# Design review: a minibinder for a Streptomyces HNH endonuclease

The target is an HNH endonuclease from Streptomyces.

Target sequence: MYDDACQVCGARVETSDSHYSEAAHIRGLGAPHLGPDQLSNLLCLCPNHHIEFDRFAIYIEEDWTVRRNSTGAVEYELKLHADHVIDQDHIRYHRALCGHR

Starting binder: MTLEELLKEAEFYAKEIRQVEAYLAELRKKYPGLKVVDVKDGVEYVDPTAEGAEDYNDAARDLGALMKFYRETWAEIREALA

Computed backbone of the complex, before any changes:
């Protein structure tokens, strides 16, 4: 549904015969974070933003804006698809770990 | 934030706190050698050299973040009710 376009930046990483993206868990699977393995806990991200998200360098506000943790600056609006319902509780959990309510 | 929104946030943090606390209790049963060596903001951390300590202290850091925002949310609720 995202055709390998990063939900943060929109980039489609090119390969020799296709494109590439990564399925990123919003709230980390398993202990200690106990995020579920469900579509409501997944984002489609390019490798750069996947690393940044997992390492708490960026976070997502309730209004779907994406902020840089080190500066607080809004860098993007998260790209959404109507058929992909994301659970805001997983977003809130991840954001709490980034140090923001 | 409306009072309704604040109460929903407080319920979220309370639920997540209970879940992490249950996991920490499970770790204490699995690893009886865990020993508390630090307390930060009401959250206990264990000796990092002990078996199971990495998992315990990772979960304790989650608990710390949740407790912080739980207390902040309740402070705002109390202010709204004053």
């Amino acid at each position: 549904m995202y055709d390998d376009a990063c939900q943060v930046c929109g980039a489609r990483v090119e390969t020799s015969d296709s494109h590439y993206s990564e399925a990123a868990h919003i709230r980390g699977l398993g202990a200690p974070h106990l995020g579920p393995d469900q579509l409501s806990n997944l984002l489609c991200l390019c490798p750069n933003h996947h690393i940044e998200f997992d390492r708490f360098a960026i976070y997502i506000e309730e209004d779907w804006t994406v902020r840089r943790n080190s500066t607080g600056a809004v860098e993007y609006e998260l790209k959404l698809h109507a058929d992909h319902v994301i659970d805001q509780d997983h977003i809130r959990y991840h954001r709490a770990l980034c140090g923001h309510r | 934030m409306t009072l309704e929104e604040l109460l929903k946030e407080a319920e979220f943090y309370a639920k997540e706190i209970r879940q992490v606390e249950a996991y920490l209790a499970e770790l204490r049963k699995k690893y009886p050698g865990l020993k508390v060596v630090d307390v930060k903001d009401g959250v206990e951390y264990v000796d990092p050299t002990a078996e199971g300590a990495e998992d315990y202290n990772d979960a304790a850091r989650d608990l710390g973040a949740l407790m912080k925002f739980y207390r902040e949310t309740w402070a705002e609720i109390r202010e709204a009710l004053a």

All structures and outcomes here are computed predictions, not measurements.

## F69E

Binder Phe69, on helix 2, rests against target Ala96, Gly99, His100 and Arg101. All told, the F69E variant is predicted to bind far more weakly than the starting design, which stays the working design. No reliable pose emerges. Despite the nearby arginine, a negative charge apparently cannot substitute for the ring's packing.

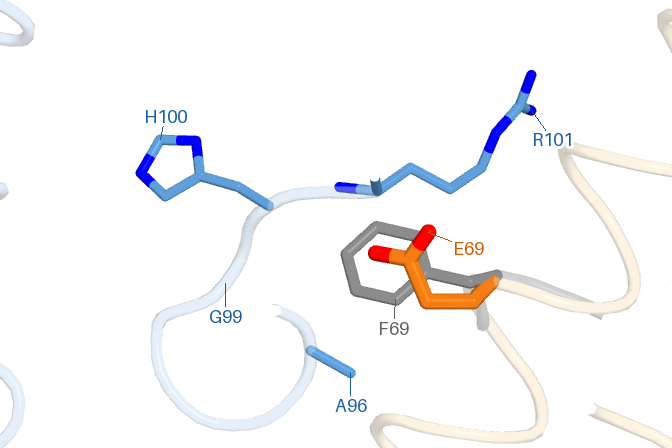
F69E overlaid on the earlier pose, with the old side chain gray, the new one orange, and target Ala96, Gly99, His100 and Arg101 blue. Only one of the repeated predictions is pictured each time, with dashes for its possible hydrogen bonds; some don't hold up in repeat predictions, and the text doesn't count them.

## F12H

On helix 1, binder Phe12 lies against target Asp89, Arg92 and Tyr93. In predicted binding, F12H versus the working design ends heavily in the working design's favor. The variant cannot be placed with confidence, perhaps because the smaller, more polar ring covers this stretch of target helix poorly.

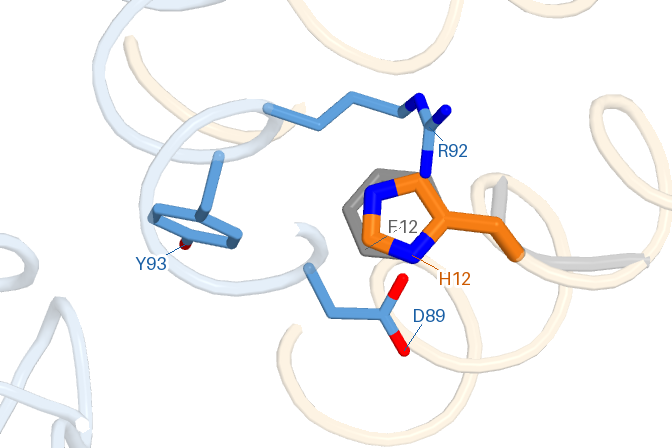
F12H overlaid on the earlier pose, beside target Asp89, Arg92 and Tyr93.

## Y56W

Binder Tyr56, on helix 2, has no consistent contact with the target. With Y56W, the working design is expected to be outperformed, so the replacement is carried forward. Trp56 finds no steady partner either, although binder Asp62 gains packing against target Pro32. Any benefit is presumably indirect.

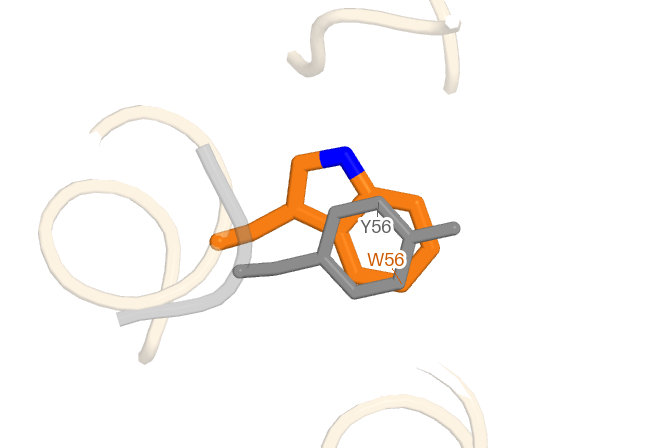
Y56W, with no target residue near enough to draw.

## D62S

Binder Asp62, on helix 2, hydrogen-bonds to target His33 and Tyr93 and nestles against Pro32, Tyr93 and Leu97. Once D62S is made, the binder is predicted to hold the target far more loosely. Its pose becomes uncertain; serine, shorter and uncharged, probably cannot reproduce the carboxylate's hydrogen bonds.

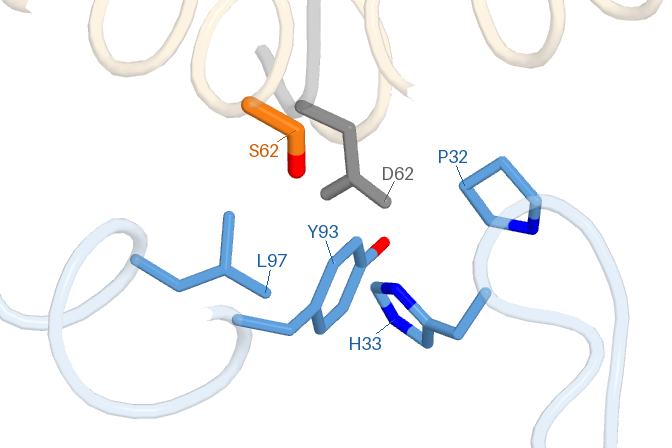
D62S among target Pro32, His33, Tyr93 and Leu97.

## L6Q

Binder Leu6, on helix 1, only grazes target Arg101. Computed binding strength for the L6Q variant seems lower than for the working design. Gln6 makes no lasting target contact, and binder Glu9 is no longer near the like-charged target Glu62. These changes do not readily explain the loss.

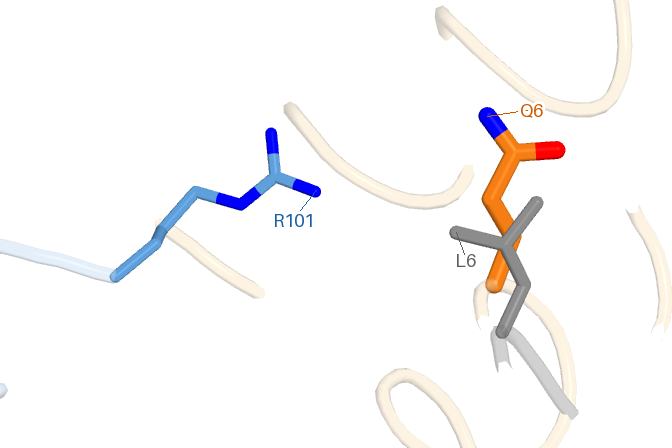
L6Q near target Arg101.

## E16I

Binder Glu16, on helix 1, forms a salt bridge with target Arg27 and leans on Tyr93. Overall, the E16I variant binds far more weakly in the prediction. It has no trustworthy pose, plausibly because a nonpolar side chain leaves the arginine without its partner.

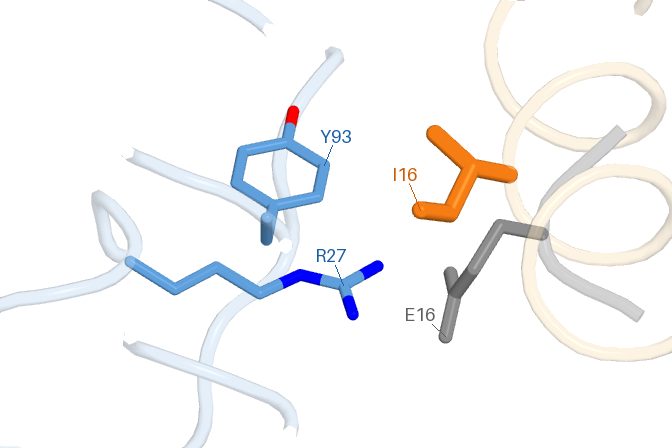
E16I with target Arg27 and Tyr93.

## E16L

E16L puts leucine in place of the same glutamate, beside target Arg27 and Tyr93. The predicted advantage goes to the working design by a wide margin, and the variant's pose is again unresolved. Leucine suits a helix better than isoleucine, so the missing charge is a likelier common cause than side-chain branching.

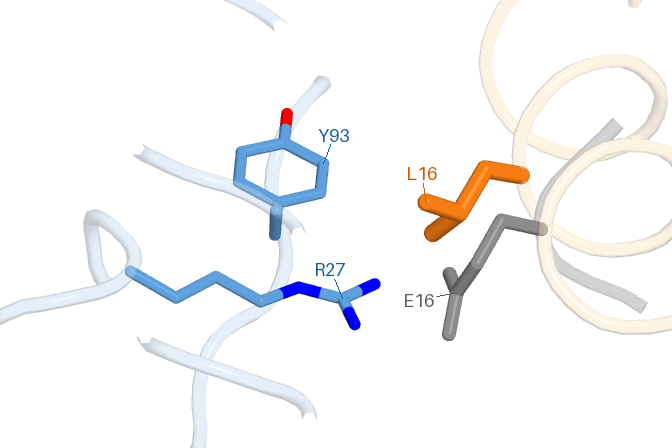
E16L with target Arg27 and Tyr93.

## T73E

Binder Thr73, on helix 2, brushes target Arg101. If T73E goes ahead, the working design is expected to remain the better binder. Glu73 forms a salt bridge with Arg101, but binder Glu9 loses its own, and binder Asp62 loses its packing against target Pro32. The new acid seems to compete for an arginine that is already engaged.

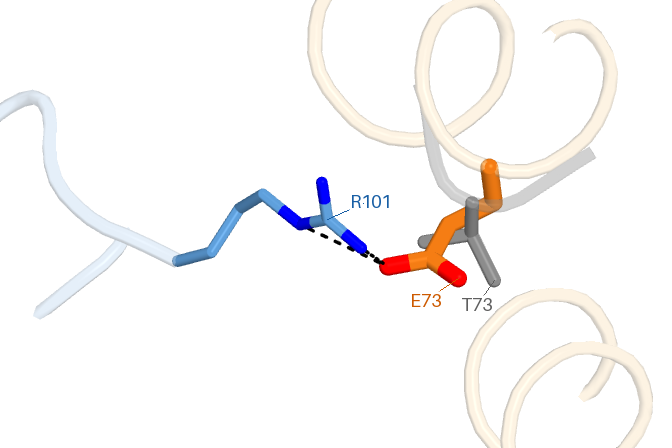
T73E beside target Arg101.

## F69W

F69W enlarges the binder ring that meets target Ala96, Gly99, His100 and Arg101. With tryptophan in place, modelled binding is far looser, and no dependable pose is found. Together with F69E, this suggests a site that needs a nonpolar group of about phenylalanine's size.

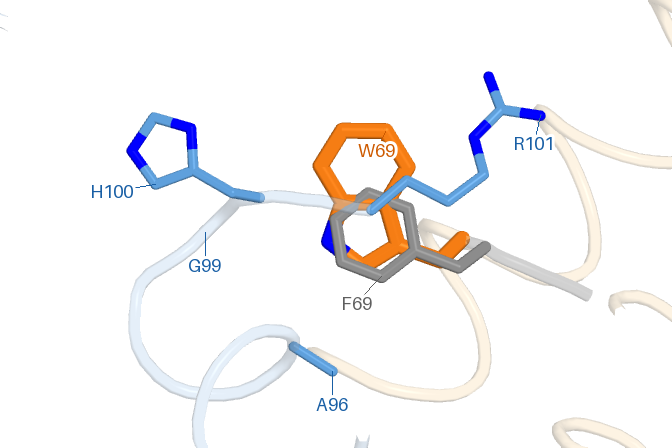
F69W among target Ala96, Gly99, His100 and Arg101.

## L66F

Binder Leu66, on helix 2, sits against target Tyr93. Predicted binding strength for the L66F variant is higher than for the working design, and the replacement joins Y56W. Phe66 keeps Tyr93 and also reaches target Ala96 and Leu97, while binder Glu72 settles against target Arg101. Fuller coverage of this hydrophobic patch probably outweighs the packing that binder Gln19 and Asp62 lose with target Leu34 and Pro32, respectively.

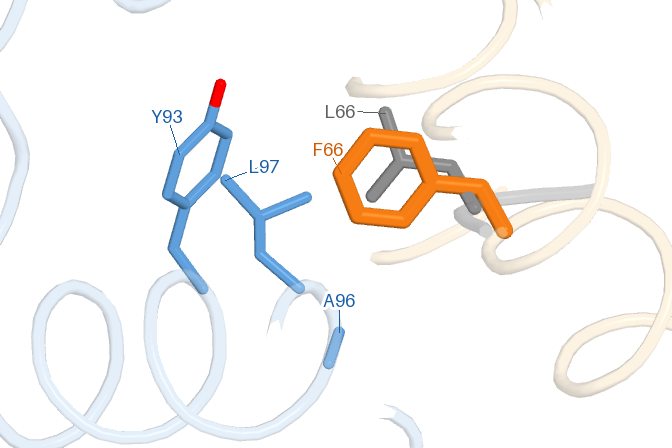
L66F with target Tyr93, Ala96 and Leu97.

## T73Y

In the updated working design, binder Thr73 hydrogen-bonds to target Arg101. All told, the T73Y variant is predicted to bind far more weakly. Tyr73 both hydrogen-bonds to the arginine and lies against it, and binder Glu72 gains a salt bridge there, but binder Glu9 loses one. As with T73E, disturbing the Glu9 pairing may cost more than the new contacts return.

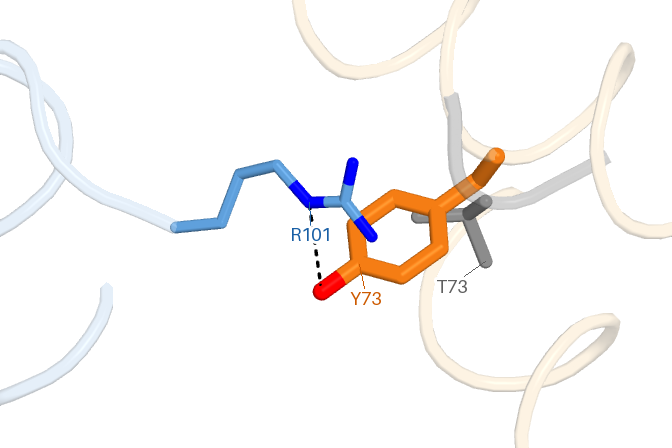
T73Y beside target Arg101.

## F12N

F12N puts a small amide where the binder's ring meets target Asp89, Arg92 and Tyr93. Set against this variant, the working design has a large advantage in computed binding. The variant has no convincing placement, which again suggests that this site needs a broad nonpolar face.

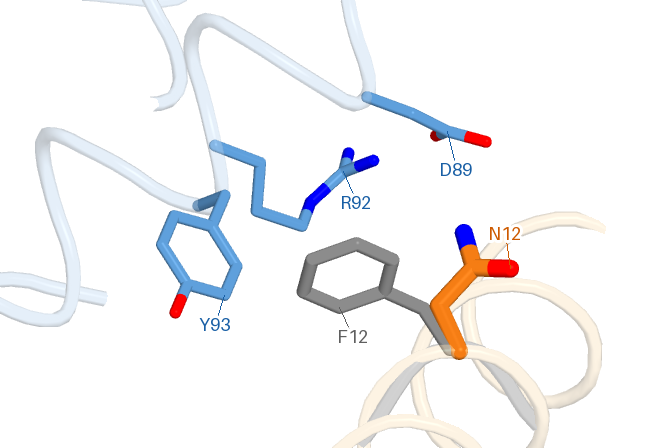
F12N overlaid on the earlier pose, beside target Asp89, Arg92 and Tyr93.

## E16D

E16D shortens the binder acid that contacts target Arg27 and Tyr93. If it goes ahead, the working design is expected to be roughly matched, so Glu16 stays. Asp16 preserves both the salt bridge and the packing, though binder Glu72 slips off target Arg101. Given the isoleucine and leucine results, charge appears to matter more than length here.

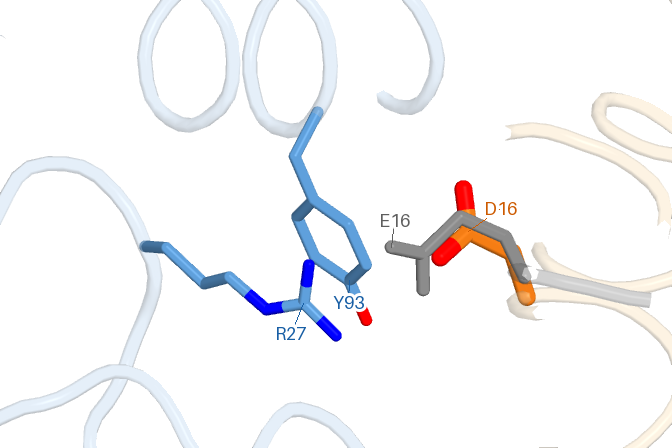
E16D with target Arg27 and Tyr93.

## E76V

Binder Glu76, on helix 2, makes another salt bridge with target Arg101. Once valine takes its place, the binder is predicted to bind more loosely. Val76 only skims the arginine, and binder Glu72 loses its packing there. The missing charge pair is the likely cause.

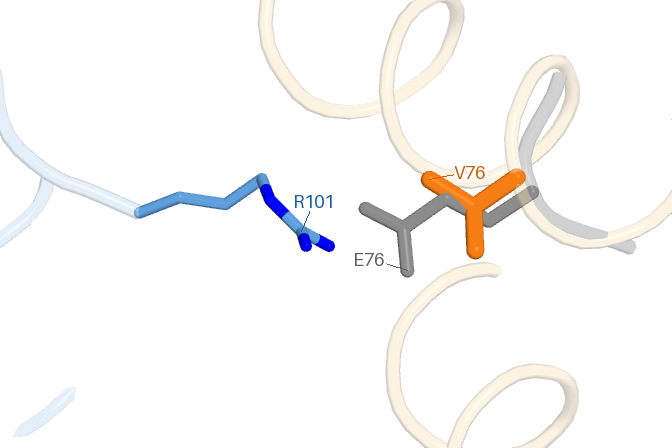
E76V beside target Arg101.

## Y13M

Binder Tyr13, on helix 1, lies against target Arg101. Modelled binding strength for the Y13M variant seems lower than for the working design. Met13 makes only glancing contact with target Arg92 and Ala96, and binder Glu72 again loses its packing. The flat ring may support the arginine better than a flexible chain does.

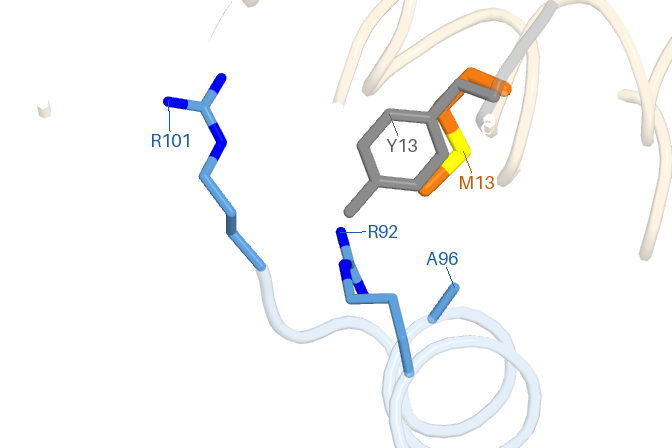
Y13M with target Arg92, Ala96 and Arg101.

## Q19E

Binder Gln19, on helix 1, hydrogen-bonds to the backbone of target Pro32 and His33. On balance, the Q19E variant is predicted to bind far more weakly. Glu19 pairs with target Arg27 instead, and the positive binder Lys15 ends up near that arginine. Glutamate lacks the amide's hydrogen-bond donor, so lost backbone bonding and added repulsion may both contribute.

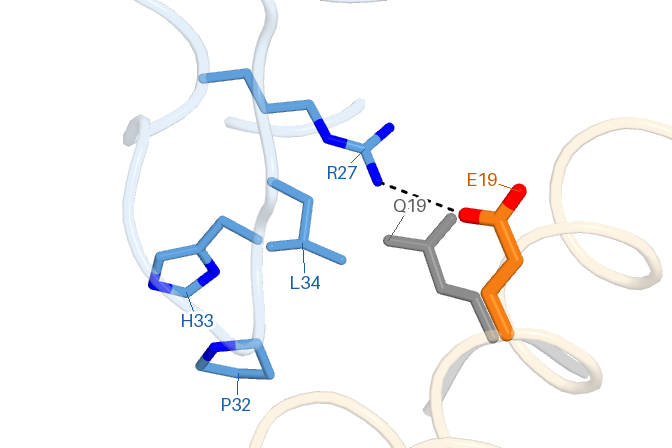
Q19E with target Arg27, Pro32, His33 and Leu34.

## Y23H

Binder Tyr23, on helix 1, covers Ala31 and Pro32 in a target loop. Between Y23H and the working design, predicted binding strongly favors the working design. His23 retains only the Pro32 contact, and its smaller, more polar ring probably offers the loop a poorer packing surface.

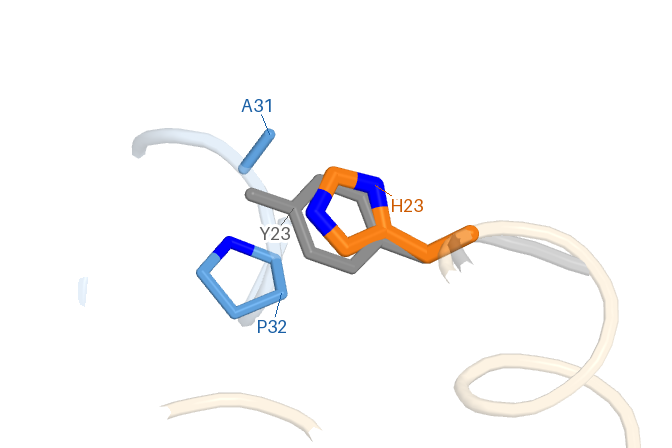
Y23H beside target Ala31 and Pro32.

## A65N

Binder Ala65, on helix 2, just reaches target Ala96. If A65N goes ahead, the working design is predicted to be outperformed, so this replacement is also kept. Asn65 hydrogen-bonds to the Ala96 backbone, which a methyl group cannot do and which may explain the gain. Binder Tyr13 also picks up target Arg92, while binder Tyr23 lets go of target Ala31, suggesting that this last contact is dispensable.

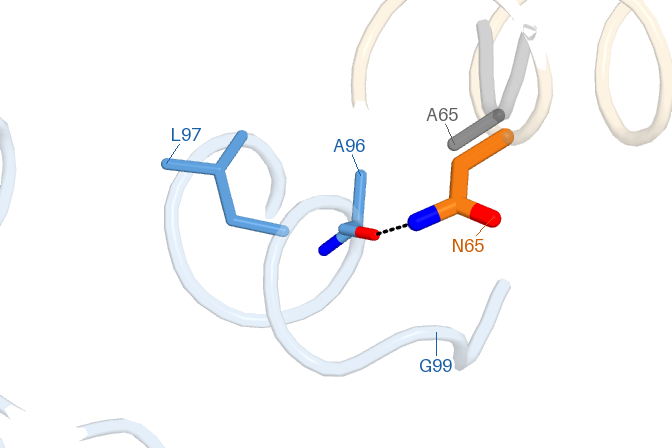
A65N with target Ala96, Leu97 and Gly99.

## F12N revisited

With Asn65 present, binder Phe12 still rests on target Asp89, Arg92 and Tyr93. Once F12N is introduced, the binder is expected to bind far more loosely. Asn12 holds no steady contact, and binder Glu9 and Tyr13 lose their packing against target Arg92. Binder Tyr23 regains target Ala31 and binder Asn65 adds a bond to the target's Leu97 backbone, but these apparently cannot make up for the ring.

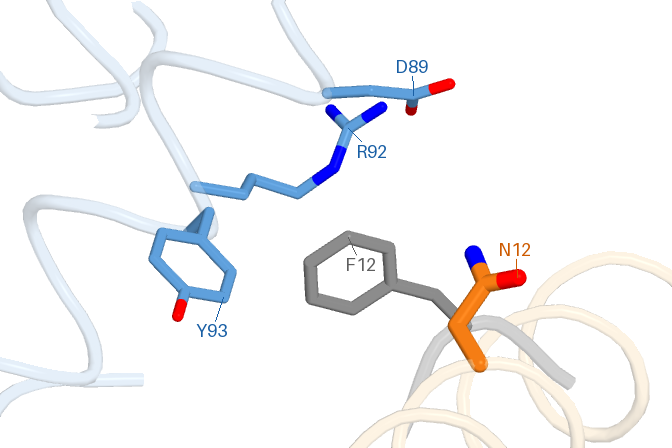
F12N with target Asp89, Arg92 and Tyr93.

## The resulting design and what the target wants

The best design carries Y56W+L66F+A65N. It is predicted to bind far better than the starting design, with a confidently modelled interface.

Final binder: MTLEELLKEAEFYAKEIRQVEAYLAELRKKYPGLKVVDVKDGVEYVDPTAEGAEDWNDAARDLGNFMKFYRETWAEIREALA

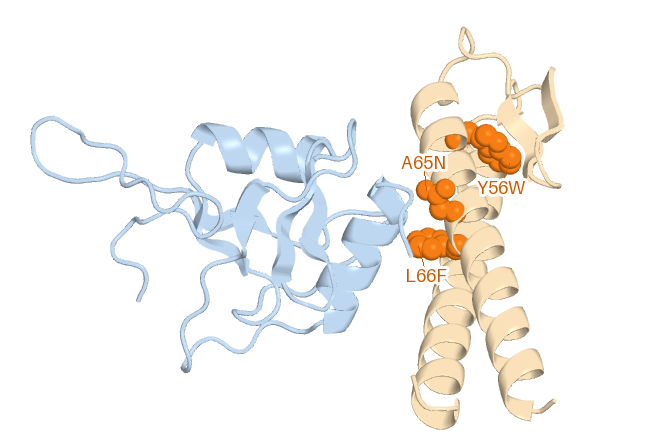
The final complex, with the target pale blue, the binder pale orange and the side chains of Y56W+L66F+A65N as orange spheres.

The predictions favor phenylalanine at binder positions 12, 66 and 69, covering the target helix from Asp89 to Leu97 and the loop beyond it. Tyrosine is preferred at binder positions 13 and 23, against target Arg92 and Pro32 in the final design. Binder Trp56 is also favored, for no clear interface reason.

Around these rings, the predictions favor acids facing the target's arginines: binder Glu16 or Asp16 for Arg27, Glu9 for Arg92 and Arg101, and Glu76 for Arg101. They also favor a neutral amide at binder positions 19 and 65, where it can bond to the target backbone, along with keeping Asp62 and Leu6.

They argue against polar replacements for the binder's interface rings, tryptophan at position 69, nonpolar residues at 16 or 76, and an acid at 19. Binder position 73 fares best as threonine: both larger residues tried there add a contact with target Arg101, yet break its salt bridge with Glu9 and weaken predicted binding.